User: What is the target, and where is its site?

Reply: It is a helix-turn-helix transcriptional regulator from Paenibacillaceae, possibly just one domain of it. The site is mostly helical, mixing hydrophobic and charged side chains. Every structure and binding effect here is computed, not measured.

User: The target sequence is: MEKVNIETNFERLAEKHRLTQREKEILSYWMRDYDYKHIGILLGISHHTVKVHISRINLKLQVNSKASLILKLISA

The starting antibody Fv is: VH: EVQLVESGGGLVQPGGSLRLSCATSGYTSIFNFFHWMRQAPGKGLEWVAGINLLTLSTSHNQRFMDRFTISVDKSTSTAYMQMNSLRAEDTAVYYCARDNVGLFSPRMFALAVWGQGTLVTVSS VL: DIQMTQSPSSLSASVGDRVTITCRASQDVSKFVNWYQQKPGKAPKLLIYYTDNLESGVPSRFSGSGSGTDYTLTISSLQPEDFATYYCQQLYSTLLTFGQGTKVEIK

Predicted starting complex, target first:
Amino acid sequence: MEKVNIETNFERLAEKHRLTQREKEILSYWMRDYDYKHIGILLGISHHTVKVHISRINLKLQVNSKASLILKLISA
Amino acid sequence: EVQLVESGGGLVQPGGSLRLSCATSGYTSIFNFFHWMRQAPGKGLEWVAGINLLTLSTSHNQRFMDRFTISVDKSTSTAYMQMNSLRAEDTAVYYCARDNVGLFSPRMFALAVWGQGTLVTVSS
Amino acid sequence: DIQMTQSPSSLSASVGDRVTITCRASQDVSKFVNWYQQKPGKAPKLLIYYTDNLESGVPSRFSGSGSGTDYTLTISSLQPEDFATYYCQQLYSTLLTFGQGTKVEIK
Repeated sequence: MEKVNIETNFERLAEKHRLTQREKEILSYWMRDYDYKHIGILLGISHHTVKVHISRINLKLQVNSKASLILKLISA
Repeated sequence: EVQLVESGGGLVQPGGSLRLSCATSGYTSIFNFFHWMRQAPGKGLEWVAGINLLTLSTSHNQRFMDRFTISVDKSTSTAYMQMNSLRAEDTAVYYCARDNVGLFSPRMFALAVWGQGTLVTVSS
Repeated sequence: DIQMTQSPSSLSASVGDRVTITCRASQDVSKFVNWYQQKPGKAPKLLIYYTDNLESGVPSRFSGSGSGTDYTLTISSLQPEDFATYYCQQLYSTLLTFGQGTKVEIK
């Protein structure tokens, strides 16, 4: 099986779609299946704010689910 | 296989400084967190500091205030901890550890990989 | 900070005994509790992550359980190699904390 460089793909997509530093942080936790409340605790922000950021990330990456996001990272 | 090897421990006088290194061999993800723990002789484990490899943001045990600073050099796959203003109570074995989060099978919040430890002795 | 209070601090047991170690968090940690084993002179070893998942290579006699603030490590039938110190640990926040440890000694 050919090696997939997920690290490079994450960095490339984050740069291409101009994810902010905060959005990169949230995306990294969201990919690990942390829920909104827990991400808020990790970052010291409300879970409502986390939900807004996840919506913006989805729009920037042109995805609508965590599964779509992960597929985009492995296929990029 | 991933291995962590600490170095830089030794004998130092109170008020002195040391820089600990943690060399990583094997695969490291940008999604990993690196942590330093310590264990004084006969005592339990105590977390010292951590660093998010994605953003390089750090978290610190407030007990140590700003005396210990953690960093990473991605080009050499090495984490560092600069320890300043050392006190006798800082005498301990210092461990580095890393989570083992894979993108597709993440291990949530687990310090799966530990180094062997490096001894720091602070005495006059 | 989230405090992790471990009990007992030490226990004596015989090979074959069932051993239970508990850990109480100062607040709800939503199952983000890990357990480590440490033998003298060695680095800690991950046993259980996220309350009840066995790390690869860990014998099935080890199990974990709990929710909210209360978590338990159980060794169903103690073996000679299980005499060690055990630590619980939360990583619910980026400010990690360990329990004070439980030393399991041979009776």

Binder residues are marked HC (heavy chain) or LC (light chain) and numbered sequentially along each; unmarked residues are the target's.

The first swap is HC M108F, in CDR-H3, where methionine only grazes R32. Is predicted binding gained or reduced?

Reply: Neither; it's about unchanged. The new ring packs on Y34, but HC F109 loses that contact, so the two probably cancel. The starting design remains the current lead.

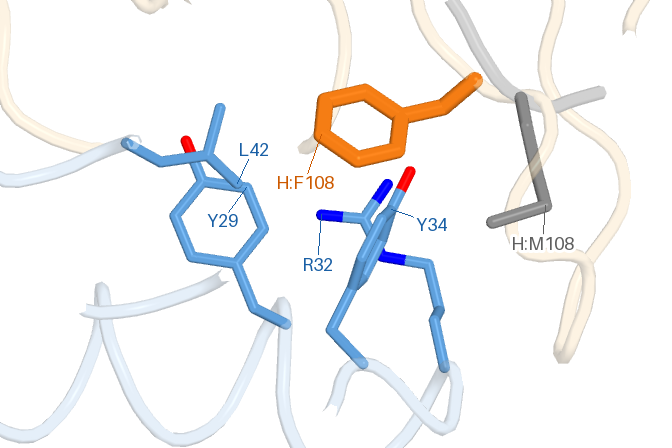
HC M108F near Y29, R32 and Y34, with the old binder laid onto the new pose: old side chain gray, new orange, target residues blue. The close-ups each come from a single predicted structure, whose polar contacts are dashed; the text goes by what most predictions agree on, which may be fewer bonds.

User: In CDR-H1, HC I30 packs on E7, F10 and E11. HC F31 touches F10, S28 and M31, and its backbone hydrogen-bonds to R32. Categorise HC I30V+F31L: predicted to enhance affinity, reduce it or be neutral?

Reply: Affinity-reducing, with no reliable pose. Both side chains shrink and may underfill the surface around F10.

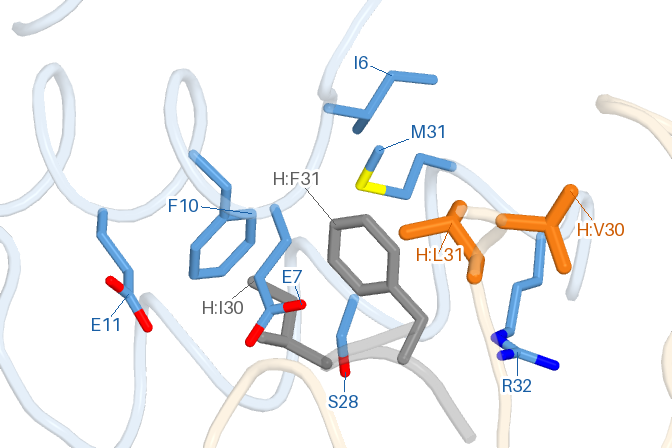
HC I30V+F31L near E7, F10, M31 and R32.

User: HC L54, in CDR-H2, rests on F10. Is HC L54F deleterious to predicted binding?

Reply: Yes, deleterious. The complex is too uncertain to read contacts from, but a rigid ring may not fit where leucine does.

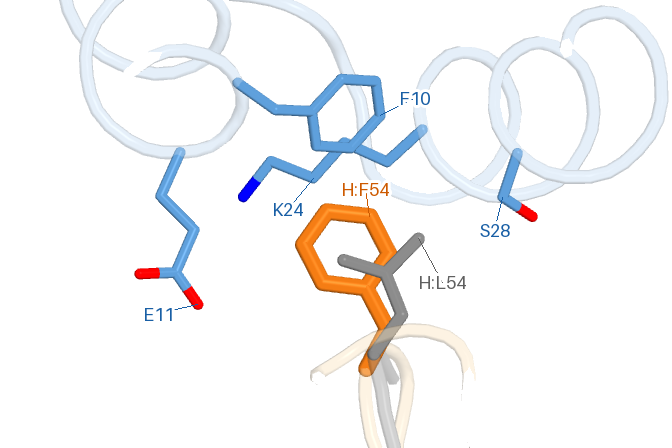
HC L54F near F10, K24 and S28.

User: HC F31 sits on F10, S28 and M31, while HC N52 brushes Y29. Claim: HC F31G+N52S and the current lead are predicted to bind about equally. True or false?

Reply: False; the variant is expected to bind worse, and its placement is unclear. Losing the ring is the likelier cause, though neither swap is tested alone.

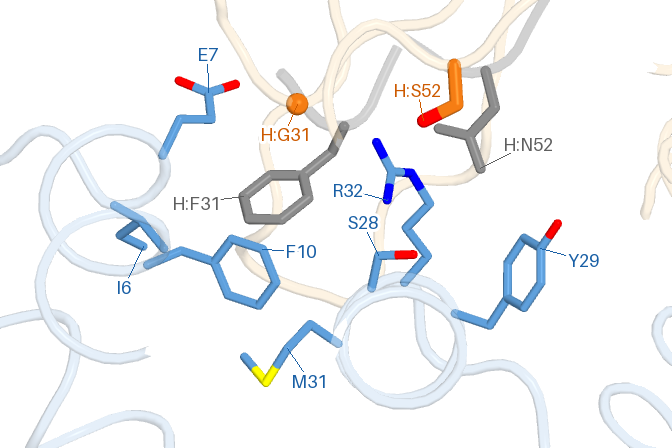
HC F31G+N52S near F10, Y29 and M31.

User: HC F33 packs on Y29. Assess whether HC F33K damages predicted binding.

Reply: It does; binding suffers in the model, and no convincing pose emerges. Lysine gives up ring-to-ring packing and may bring a positive charge too near R32.

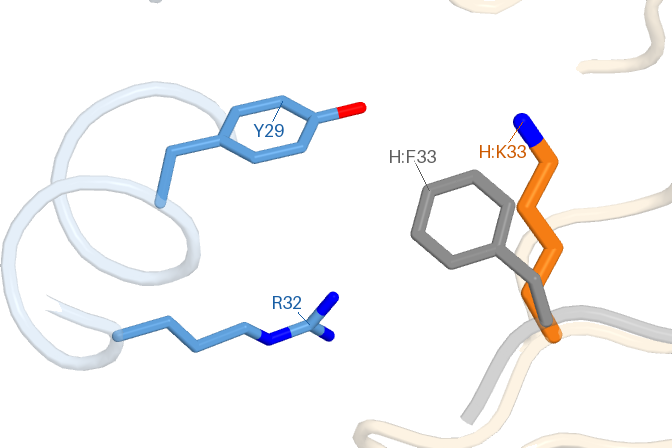
HC F33K near Y29 and R32, with the variant laid onto the earlier design's pose.

User: HC L54 touches F10. LC Y92, in CDR-L3, packs on H38 and I41, with a backbone hydrogen bond to H38. In the model, does HC L54R+LC Y92W tighten or loosen the complex?

Reply: It loosens it greatly, leaving no dependable pose. A charge against F10 or a bulkier ring at H38 could each be responsible.

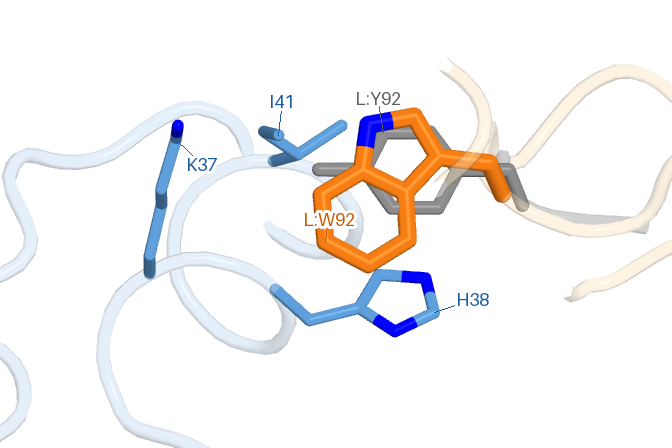
LC Y92W near H38 and I41, with the variant laid onto the earlier design's pose.

User: HC S29 skims E7, and HC I30 lies on E7, F10 and E11. Is predicted binding gained or reduced with HC S29N+I30S?

Reply: Reduced, and the docking is uncertain. Small, polar serine probably cannot replace isoleucine's packing, though the asparagine may contribute.

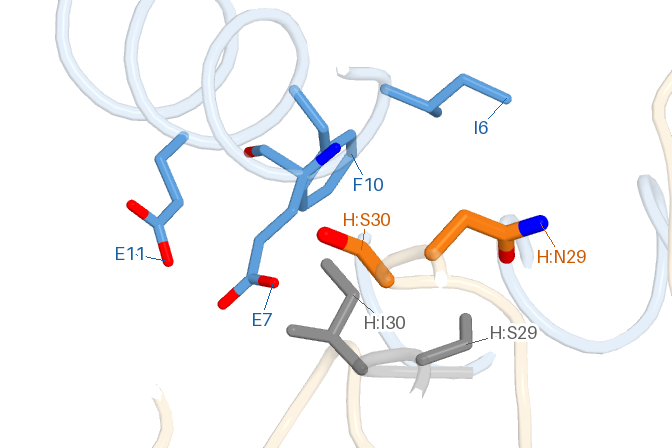
HC S29N+I30S near E7, F10 and E11.

User: HC D99, in CDR-H3, makes no lasting target contact. Categorise the predicted effect of HC D99K on affinity.

Reply: Affinity-reducing, without a trustworthy pose. Contacts don't explain this; reversing the charge might disturb the loop or repel R32.

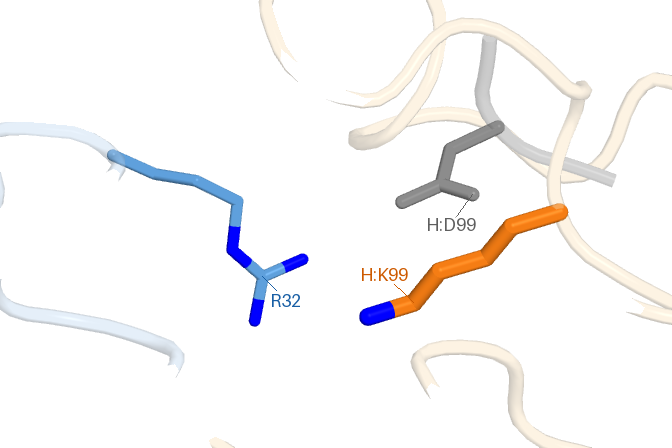
HC D99K with the target's R32.

User: HC T55, in CDR-H2, packs on Q21 and E25. Is HC T55V deleterious in the predictions?

Reply: No; it is advantageous and becomes the current lead. Valine keeps both contacts, and HC F109 gains one with R32. A methyl replacing the hydroxyl may suit the carbon stretches of these polar side chains.

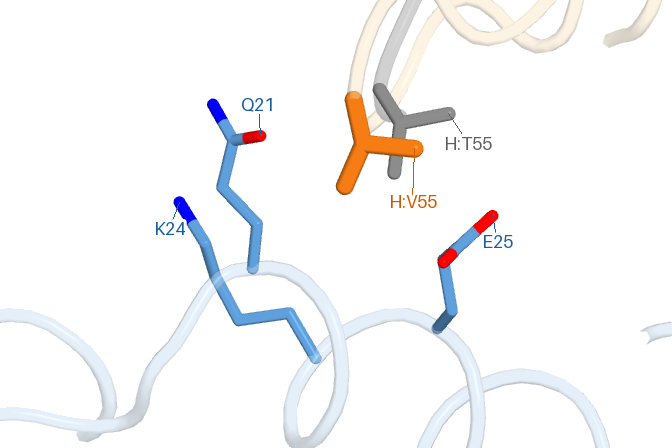
HC T55V near Q21, K24 and E25.

User: HC I30 now packs on E7 and E11, with a backbone hydrogen bond to E7. LC T94 lightly touches Y29 and L42. Claim: HC I30M+LC T94P leaves predicted binding about equal. True or false?

Reply: False; the variant is predicted to bind better and takes over as the current lead. Methionine reaches F10 as well as E7 and E11, though the hydrogen bond goes, and proline packs on I41 and L42. Both plausibly add hydrophobic contact, so neither gets sole credit.

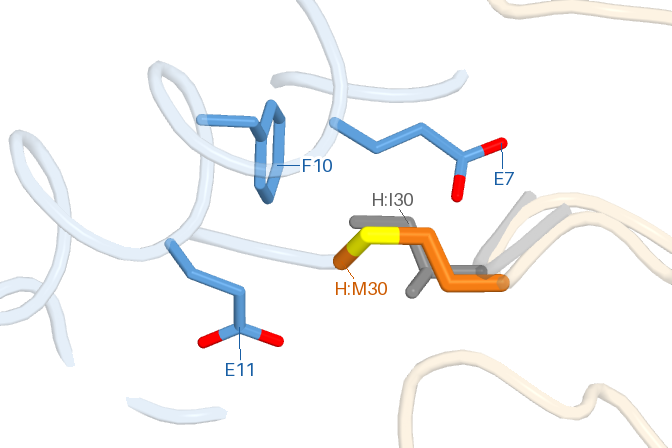
HC I30M near E7, F10 and E11.

User: HC F31 now touches E7 and F10 and keeps its R32 hydrogen bond. HC L103, in CDR-H3, covers I6, F10, S28 and M31. Assess whether HC F31Y+L103E damages predicted binding.

Reply: It does; modelled binding suffers badly, and the pose is unresolved. Burying glutamate in that largely hydrophobic patch is probably costly, and the added hydroxyl may be too.

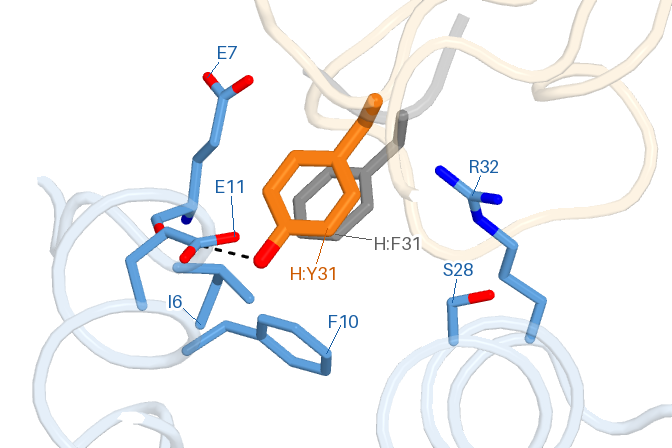
HC F31Y near I6, E7, F10 and R32.

User: HC F109 packs on R32 and Y34, and LC Y92 on H38 and I41. Does HC F109L+LC Y92M tighten or loosen the modelled complex?

Reply: It loosens it sharply. Leucine only grazes Y29 and Y34, while methionine keeps H38 and the backbone bond but loses I41. HC F104 also leaves I6 and M31. The broad rings seem to cover this surface better.

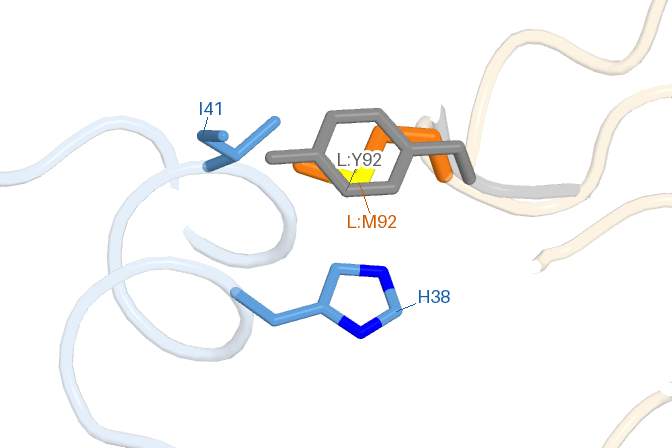
LC Y92M near H38 and I41.

User: HC L54 now touches F10 and K24, and HC L103 touches I6, F10, S28 and M31. Is predicted binding gained or reduced with HC L54Y+L103A?

Reply: Greatly reduced, with no credible pose. Tyrosine may crowd one side of F10 while alanine leaves a gap on another.

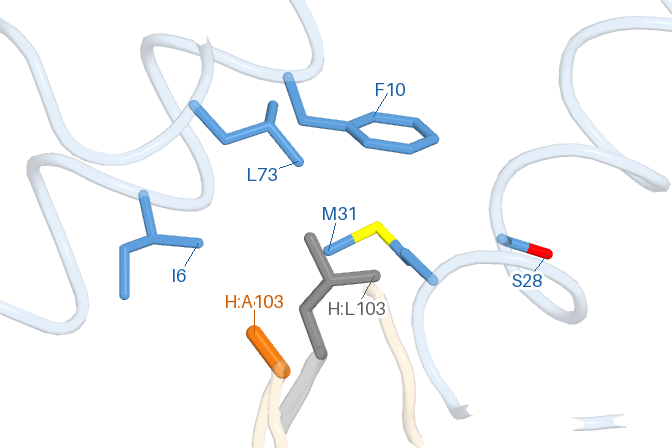
HC L103A near I6, F10, S28 and M31.

User: Starting from those same HC L103 contacts, categorise the predicted effect of HC L103Y.

Reply: Roughly affinity-neutral, so the current lead stays. Tyrosine keeps I6 and both packs on and hydrogen-bonds to E7. HC F31 picks up S28 and M31, probably offsetting what leucine gives up.

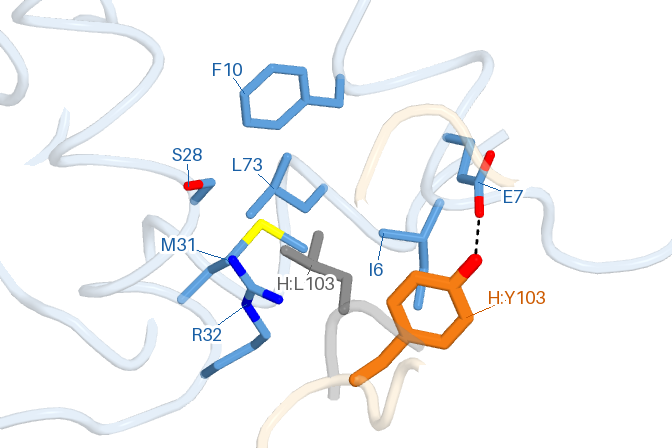
HC L103Y near I6, E7, F10 and M31.

User: HC G102 brushes R32, and LC F32, in CDR-L1, packs on Y34 and H38. Is HC G102V+LC F32G deleterious to predicted binding?

Reply: Yes, deleterious. Valine still only brushes R32, and glycine holds no steady contact. Losing the ring probably outweighs a new backbone bond between HC F104 and M31.

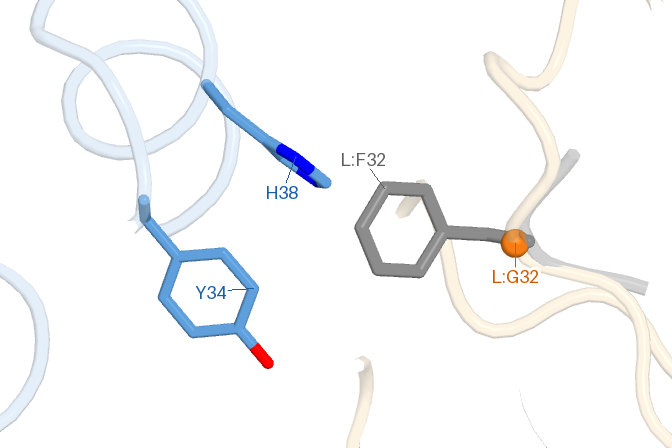
LC F32G near Y34 and H38.

User: HC L54 lies on F10 and K24, and LC F32 on Y34 and H38. Claim: HC L54V+LC F32L is predicted to match the current lead. True or false?

Reply: False; computed binding is far worse. Valine keeps its contacts and adds S28, but leucine loses Y34, and HC F104 comes off I6 and M31. Those losses may explain it, though the swaps can't be separated.

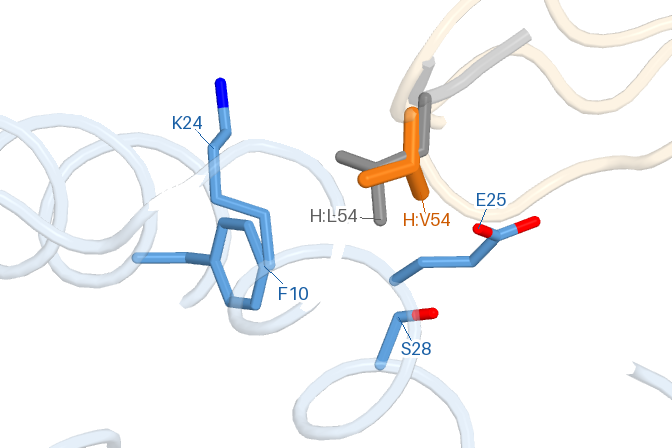
HC L54V near F10, K24 and S28.

User: Neither HC V101 in CDR-H3 nor LC L91 in CDR-L3 touches the target consistently. Assess whether HC V101A+LC L91V damages predicted binding.

Reply: It doesn't; predicted binding improves, making this the current lead. Alanine just grazes R32 and valine has no steady contact, so the effect looks indirect. Smaller side chains may let CDR-H3 settle: HC F104 gains I74 and HC M108 gains Y29 and R32, while HC F109 releases R32 and Y34.

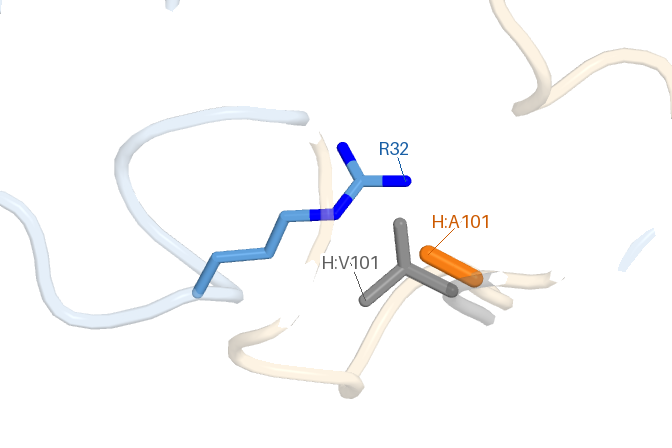
HC V101A with the target's R32.

User: In this current lead, HC L54 still packs on F10 and K24. Does HC L54F tighten or loosen the modelled complex here?

Reply: It loosens it greatly. The ring abandons both for E25 and S28, and HC F109 loses Y29. The space beside F10 apparently suits leucine better.

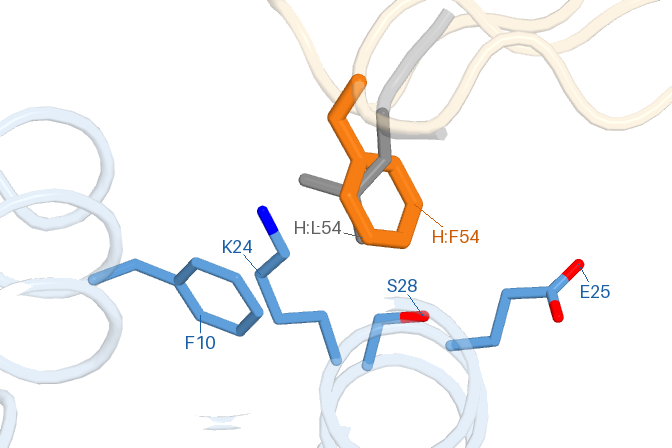
HC L54F near F10, K24, E25 and S28.

User: Which design is best overall?

Reply: The one carrying HC I30M+T55V+V101A and LC L91V+T94P. It is predicted to bind far better than the start, with a confidently modelled interface.

Its sequence is: VH: EVQLVESGGGLVQPGGSLRLSCATSGYTSMFNFFHWMRQAPGKGLEWVAGINLLVLSTSHNQRFMDRFTISVDKSTSTAYMQMNSLRAEDTAVYYCARDNAGLFSPRMFALAVWGQGTLVTVSS VL: DIQMTQSPSSLSASVGDRVTITCRASQDVSKFVNWYQQKPGKAPKLLIYYTDNLESGVPSRFSGSGSGTDYTLTISSLQPEDFATYYCQQVYSPLLTFGQGTKVEIK

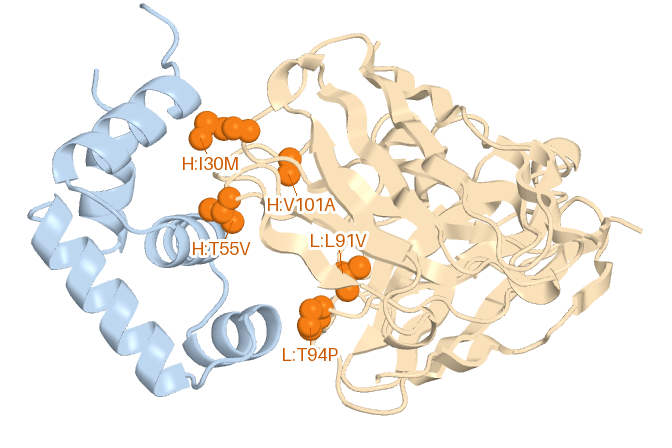
The whole final complex, target pale blue and binder pale orange, with side chains that differ from the start as orange spheres.

User: What does this target want from a binder?

Reply: The predictions favor close hydrophobic packing around I6, F10 and M31, supplied by HC M30, F31, L54 and L103, with HC F104 extending to I70 and I74. HC 103 also accepts tyrosine. Along Y29, Y34, H38, I41 and L42, they favor rings at HC F33, HC F109, LC F32 and LC Y92, accompanied by HC M108 and LC P94.

Valine suits HC 55, and the smaller HC A101 and LC V91 help as a pair. Hydrogen bonds complete the modelled interface: HC Y27 and S29 to E7, HC S57 to E25, and binder backbone to R32 and H38.

The predictions argue against a ring at HC 54 and lysine at HC 33 or 99. Less certainly, since those swaps come in pairs, they discourage shrinking the main packing residues or placing charges against the F10 patch.